Side-chain replacements in a minibinder against a SUKH-4 immunity protein

The target is a SUKH-4 immunity protein from an unclassified Streptomyces.

Target sequence: MNDIVRWRADRAGVVSDVPARRFLLDHGLPESTILFEADREPSEVFSTEIGDEILRIGSFDDDFDFFLDVGTGEVLFGTDRDPEPVFANTSLSAFVACVRWVDAEFPFYSSSDDTQVKWAAGQQAREVLRSVDLACIEAPEGFWTSFAHDVAIGDYYEGSS

Starting binder: METKDERLKKALRKQIEKKQKKLEYVTELAKNTDDPELKEALEEIAESFKAMITFFQRILKRVEKQ

Co-folded model of the target and the binder:
């Protein structure tokens, strides 16, 4: 099921980055994917330690958060208990493209597949993610870098989600 | 009944433990690999896992201090 959570104009108004605001209004967020579950409830805007304003757009695995920087449109990963989230994507549209690609591709292999099959899947994931958003795979502490490495070592097999 | 903070601590400890096991695996594989290009790639993966472990550990420390 590929339901969409589109934002109302009054909710989207807190997002000053025009591309992100328009994306939320016109396209919305996928309701539920392997890596991302969209919020249905309004989220408050927080400040990071350096003064960036972010808001929660959904969760990873129930307990971790994806945030949108309302001024830049960047997507970040972390929790509301830490003022220093890590980078995920340069834009909301890139983030949605990445999570949708994973949803379409999963499972990447069987748990019993050879190490070489798993490694190749991880390299493919890096190449696709790079083609969507180069920055998302450049930082060693970024969300997508960690994801692609997890694919390469066998973490995303049939039945793992 | 488990609080939100207790659930988050458990999730963080789980993620840290999982990444530490993955780091041990990748580190051992890099030591036993003769191909210098593959060895370098494995060392990059190890650095990425270390960075994520540090990130999760920082969050856990903040949650534990409240």
């Amino acid at each position: 099921m590929n339901d969409i959570v589109r934002w109302r104009a009054d909710r989207a108004g807190v997002v000053s980055d025009v591309p992100a605001r328009r994306f939320l209004l016109d396209h919305g967020l996928p309701e539920s994917t392997i890596l991302f579950e969209a919020d249905r409830e309004p989220s408050e805007v927080f400040s990071t330690e350096i003064g960036d304003e972010i808001l929660r757009i959904g969760s990873f695995d129930d307990d971790f958060d994806f945030f949108l920087d309302v001024g830049t449109g960047e997507v970040l990963f972390g929790t509301d208990r830490d003022p220093e989230p890590v980078f995920a994507n340069t834009s909301l549209s890139a983030f949605v493209a990445c999570v949708r690609w994973v949803d379409a591709e999963f499972p990447f292999y069987s748990s019993s597949d050879d190490t070489q099959v798993k490694w190749a899947a991880g390299q493919q994931a890096r190449e696709v993610l790079r083609s969507v958003d180069l920055a998302c795979i450049e930082a060693p502490e970024g969300f997508w870098t960690s994801f692609a490495h997890d694919v390469a070592i066998g973490d995303y097999y049939e039945g793992s989600s | 009944m488990e609080t939100k903070d207790e659930r988050l601590k458990k999730a963080l400890r789980k993620q840290i433990e999982k990444k530490q096991k993955k780091l041990e695996y990748v580190t051992e594989l890099a030591k036993n690999t003769d191909d210098p290009e593959l060895k370098e790639a494995l060392e990059e993966i190890a650095e990425s896992f270390k960075a994520m472990i540090t990130f999760f550990q920082r969050i856990l420390k903040r949650v534990e201090k409240q």

All structures and effects are computed rather than measured, each effect coming from a comparison of modelled complexes.

1. Predicted affinity after replacing L with Y at position 38 stands above that of the starting binder. Both side chains, in the binder's second helix, lie against the target's W119, and the broader aromatic ring probably covers the tryptophan better. This variant becomes the template, the best design so far, on which further replacements are made.

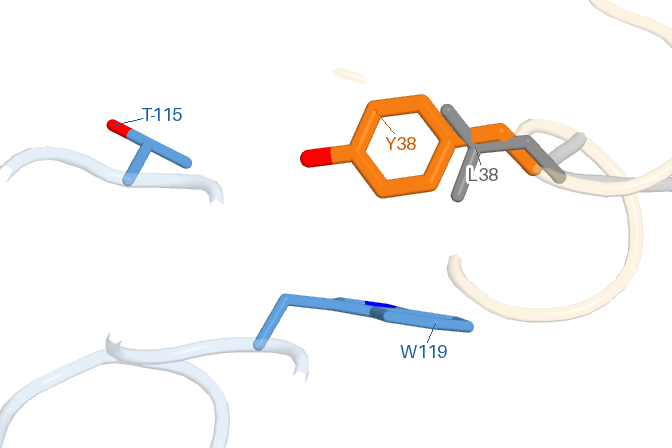
L to Y at position 38 near target T115 and W119, with the old side chain gray, the new one orange and target residues blue. Dashes in these pictures mark polar contacts in a single prediction; the description keeps to bonds found in a majority of the models.

2. Replacing K with S at position 4, L with E at 12 and R with S at 62 produces much looser predicted binding than the template's. Positions 4 and 62, in the first and second helices, lose their salt bridges to target D80 and D82, although S62 hydrogen-bonds to the backbone of target R81. E12 brings a charge against target F64, where leucine offered a nonpolar surface. Any of these changes could contribute, and none is kept.

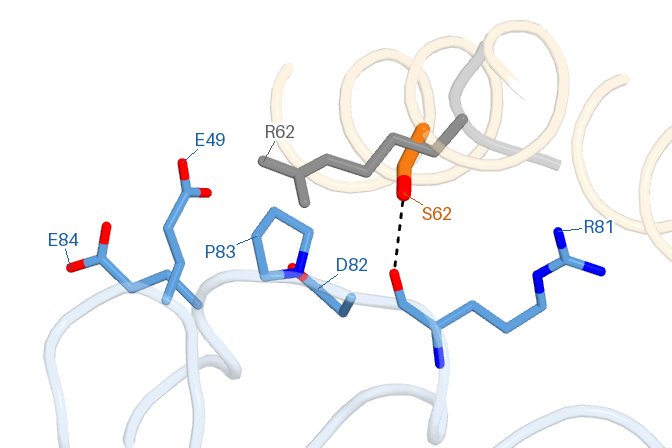
R to S at position 62, with target R81, D82, P83 and E84.

3. The variant with K to G at position 22, A to G at 41 and S to E at 48 is predicted to be affinity-enhancing. In the second helix, E48 exchanges serine's hydrogen bond to the target's P140 backbone for bonds to target S146 and H149, while G41 only grazes target W119. In the first helix, G22 gives up salt bridges to target D150 and D155, but the binder's K18 now pairs with D155. The gain cannot be assigned to one replacement, and all three enter the template.

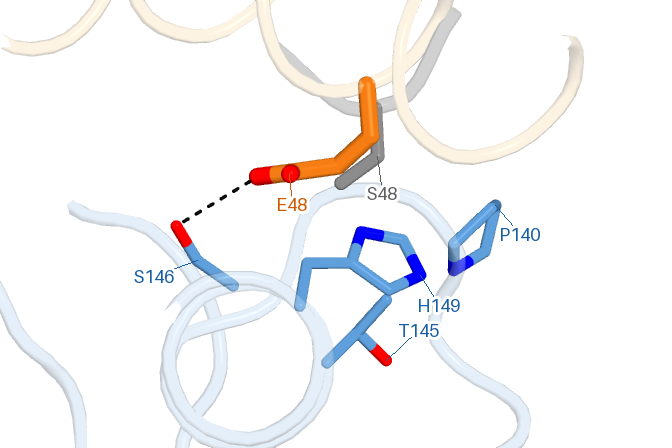
S to E at position 48, with target P140, T145, S146 and H149.

4. Carrying M to F at position 52, the binder is expected to attach about as firmly as the template. This second-helix methionine hardly reaches target E141 and S146, whereas phenylalanine rests on target F77, G142 and S146. The ring apparently fits, but the added contact brings no evident benefit, and M52 stays.

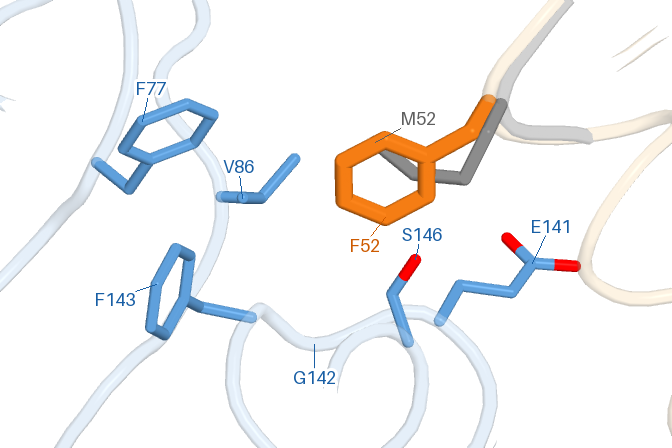
M to F at position 52, with target F77, E141, G142 and S146.

5. Judged against the template, L to K at position 29 confers essentially no change in predicted binding. Either side chain only brushes target T115 from the first helix, so the position is probably peripheral enough to accept a charge. The template keeps leucine.

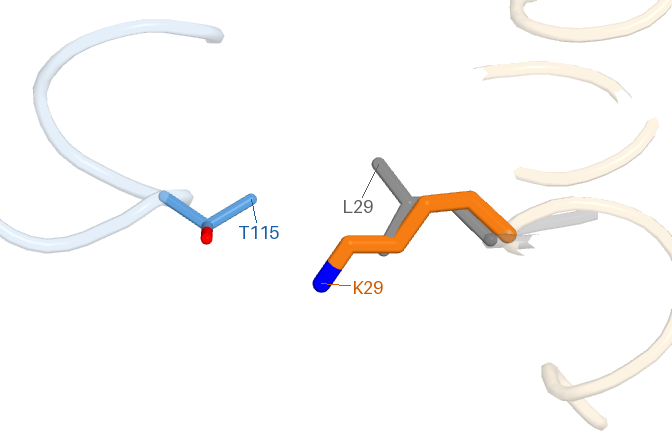
L to K at position 29, beside target T115.

6. Predicted affinity after G to F at position 41, L to F at 42 and Q to R at 66 stands about level with the template's. F41 reaches target Q123, R126 and A152, and F42 takes over leucine's contact with target W119. At the binder's C-terminus, R66 trades a hydrogen bond with target R81 for a contact between like charges. Gains and losses may cancel, or each may be small; the template is unchanged.

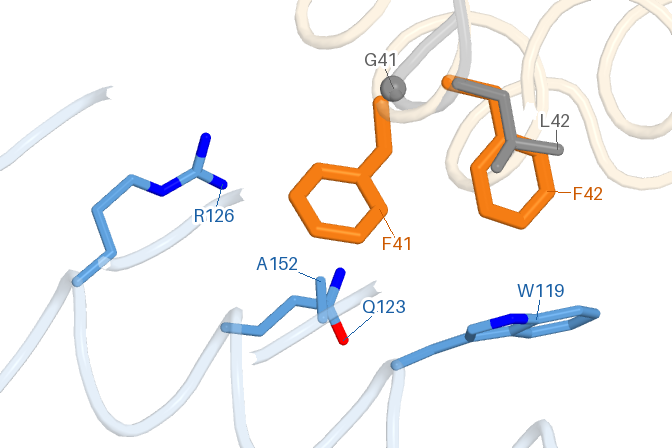
G to F at position 41 and L to F at 42, with target W119, Q123, R126 and A152.

7. Together, L to S at position 12, E to D at 48 and M to F at 52 produce modelled binding roughly equivalent to the template's. S12 nearly loses touch with target F64, but the binder's L8 now meets that ring and may compensate. The shorter D48 keeps the hydrogen bond to target H149 but not to S146, and F52 again adds packing, here including target V86. None is adopted.

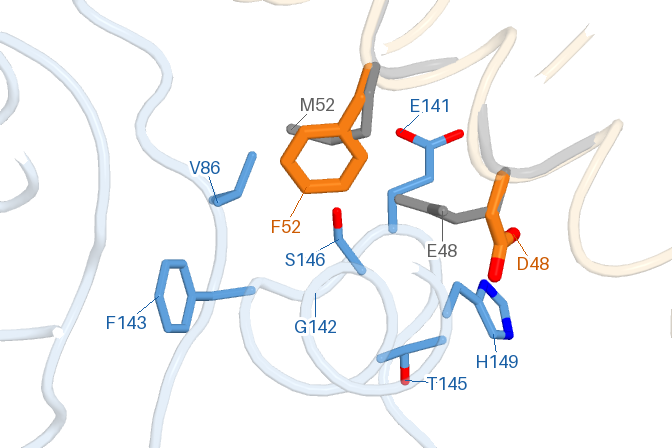
E to D at position 48 and M to F at 52, with target V86, E141, G142, S146 and H149.

8. The variant with L to T at position 12, L to Q at 42 and E to K at 48 is computed to be affinity-lowering and is set aside. T12 and Q42 make little of the leucines' contacts with target F64 and W119, and the binder's Y38 and I45 also leave W119. K48 abandons target S146 and H149 for the I137 backbone, close to the positive R126. Poorer cover of the tryptophan and charge repulsion are both plausible causes.

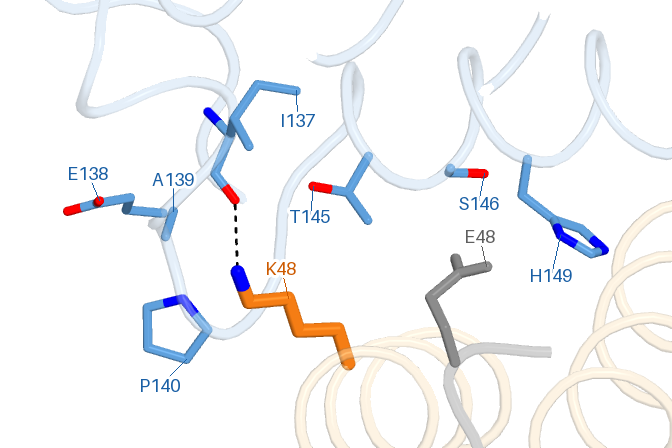
E to K at position 48, with target I137, T145, S146 and H149.

9. Carrying L to Q at position 42, F to I at 49 and F to L at 55, the binder is expected to attach far less firmly. Q42 still meets target W119 and L55 still meets target V86, but I49 retains only H149 of its two target partners, losing I153. The binder's Y25 also loses I153. The second helix may need its large rings to fill the interface, though their role is not separated from that of Q42. The template stands.

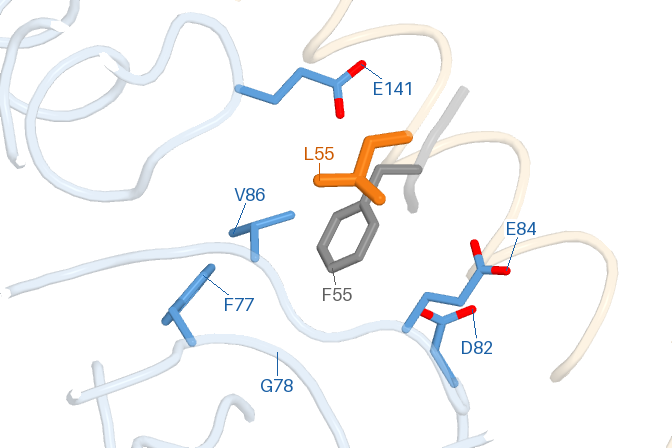
F to L at position 55, with target F77, G78 and V86.

10. Judged against the template, E to S at position 48 confers no appreciable change in predicted binding. The restored serine returns to the target's P140 backbone in place of S146 and H149, while the binder's E44 gains a salt bridge to target R126. E48 is retained, but its hydrogen bonds appear dispensable, and it is unlikely to explain the gain in variant 3 by itself.

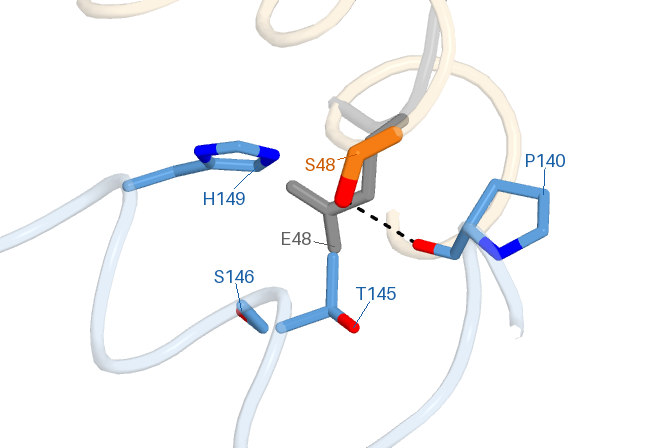
E to S at position 48, with target P140, S146 and H149.

11. Predicted affinity after F to I at position 49, M to Y at 52 and F to V at 56 stands far below the template's. I49 again misses target I153, Y52 lies against target S146, and V56 has no lasting contact where phenylalanine met target F64. Since position 52 accepts a ring in other variants, the two lost phenylalanines are the likelier cause, though tyrosine's hydroxyl is not tested alone. All three replacements are discarded.

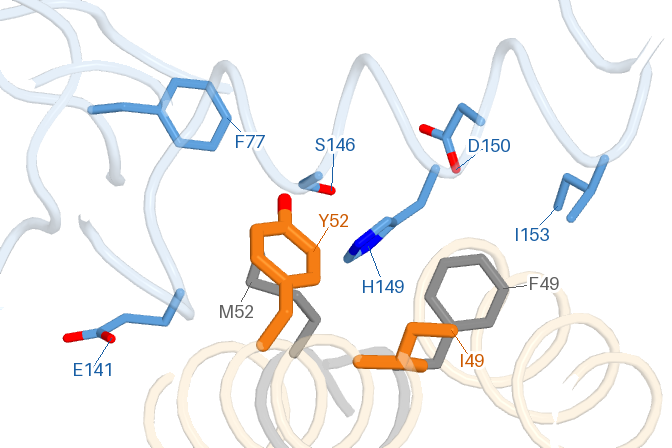
F to I at position 49 and M to Y at 52, with target S146, H149 and I153.

12. Replacing I with H at position 59, late in the second helix, produces much looser predicted binding. Histidine keeps isoleucine's contacts with target T79 and D82, adds G78 and hydrogen-bonds to D82. Yet distant contacts disappear, including that of the binder's Y38 with target W119. The polar ring may fit poorly against this loop and shift the whole binder, a cost that one hydrogen bond would not repay. I59 stays.

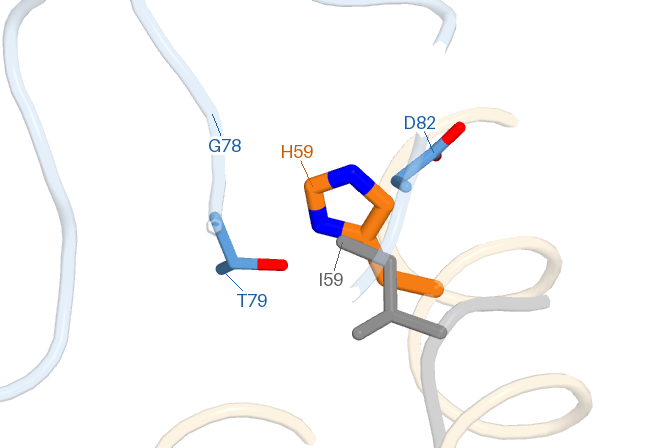
I to H at position 59, with target G78, T79 and D82.

13. The variant with Y to E at position 25, E to H at 44 and I to R at 59 is predicted to be strongly affinity-lowering. In the first helix, E25 loses tyrosine's hydrogen bond to target T115 and most of its contact with I153. Position 44 remains marginal to the interface. R59 forms a salt bridge with target D82 but leaves T79. The result fits a preference for a compact nonpolar residue at 59, although losing Y25 may also matter. The template is retained.

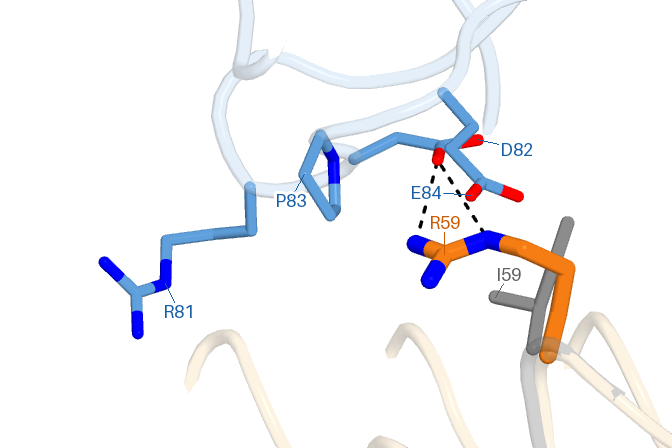
I to R at position 59, with target D82 and E84 and the old binder laid onto the new pose.

14. Carrying L to P at position 12, L to H at 42 and E to R at 48, the binder is expected to attach much less firmly. P12 and H42 still touch target F64 and W119, and R48 bonds to the target's P140 backbone in place of S146 and H149. These contacts do not readily explain so large a loss. Proline may distort the first helix, while the other replacements repeat the polar 42 and positive 48 of variant 8. None is carried forward.

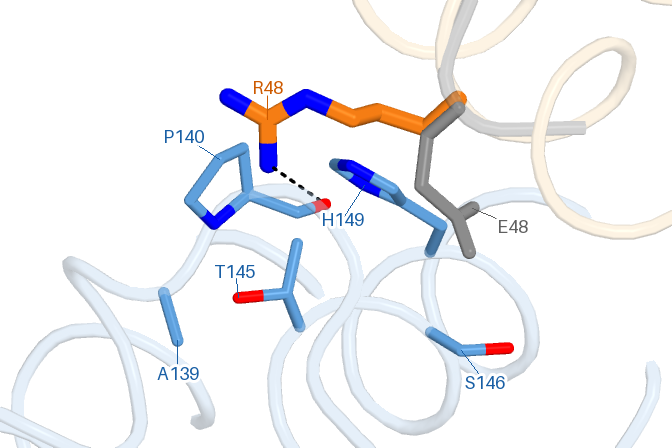
E to R at position 48, with target P140, T145 and H149.

15. Judged against the template, F to L at position 56 confers diminished predicted binding. Phenylalanine reaches target F64 from the second helix, whereas leucine, like valine earlier, finds no stable partner. Nonpolar character alone seems insufficient without the ring's reach, and F56 stays.

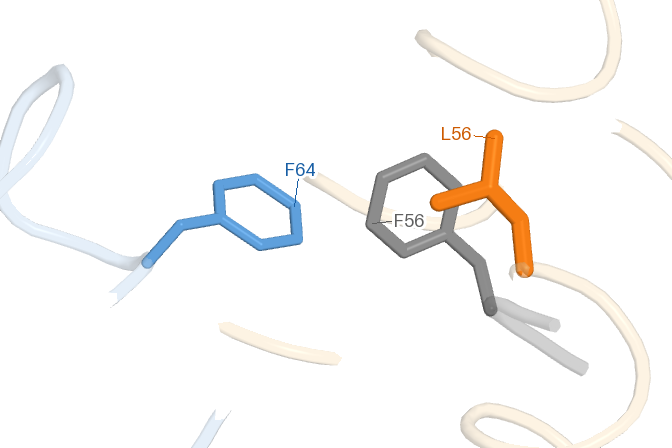
F to L at position 56, beside target F64.

16. Predicted affinity after Q to E at position 66 stands about level with the template's. The terminal glutamine's hydrogen bond to target R81 disappears, and glutamate forms no persistent salt bridge despite its complementary charge. The chain end is probably too mobile to contribute much, and Q66 remains.

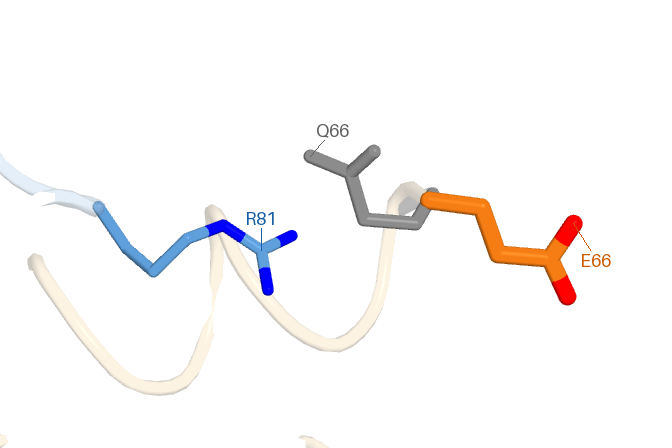
Q to E at position 66, beside target R81.

The best design overall is variant 3, which combines L to Y at position 38, K to G at 22, A to G at 41 and S to E at 48. Its modelled interface is confident, and it is predicted to bind far better than the starting binder.

Final binder: METKDERLKKALRKQIEKKQKGLEYVTELAKNTDDPEYKEGLEEIAEEFKAMITFFQRILKRVEKQ

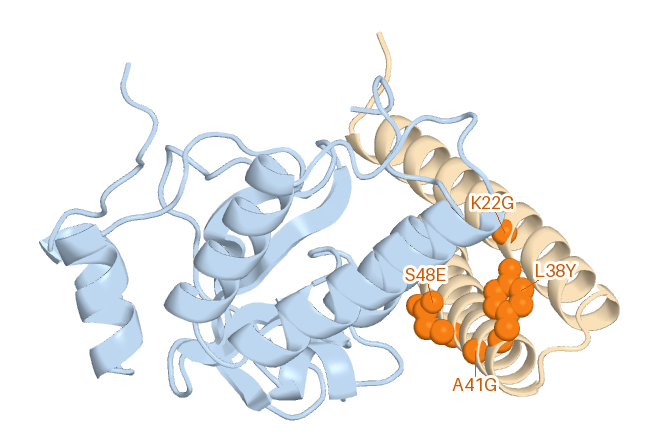
The final complex, with the target pale blue, the binder pale orange and side chains that differ from the start as orange spheres.

The predictions favor a binder that covers this target's exposed nonpolar side chains. Single replacements give the firmest guidance: tyrosine at binder position 38 against target W119, phenylalanine at 56 against target F64, and isoleucine at 59 against target T79 and D82. Combined replacements suggest also keeping a nonpolar residue at 42 for W119, and aromatic residues at 25 and 49 for target I153 and at 55 for target V86. Around these, the best design pairs its R7, K18, K19, R58 and R62 with the target's acidic residues, though none is tested alone.

Binder positions 29, 52 and 66 appear tolerant, and 48 accepts serine or an acidic residue. The predictions argue against a smaller side chain at 56 or a polar one at 59 and, less certainly, against a polar residue at 42, a positive charge at 48 or proline within the first helix. Added contacts and hydrogen bonds do not by themselves improve predicted binding.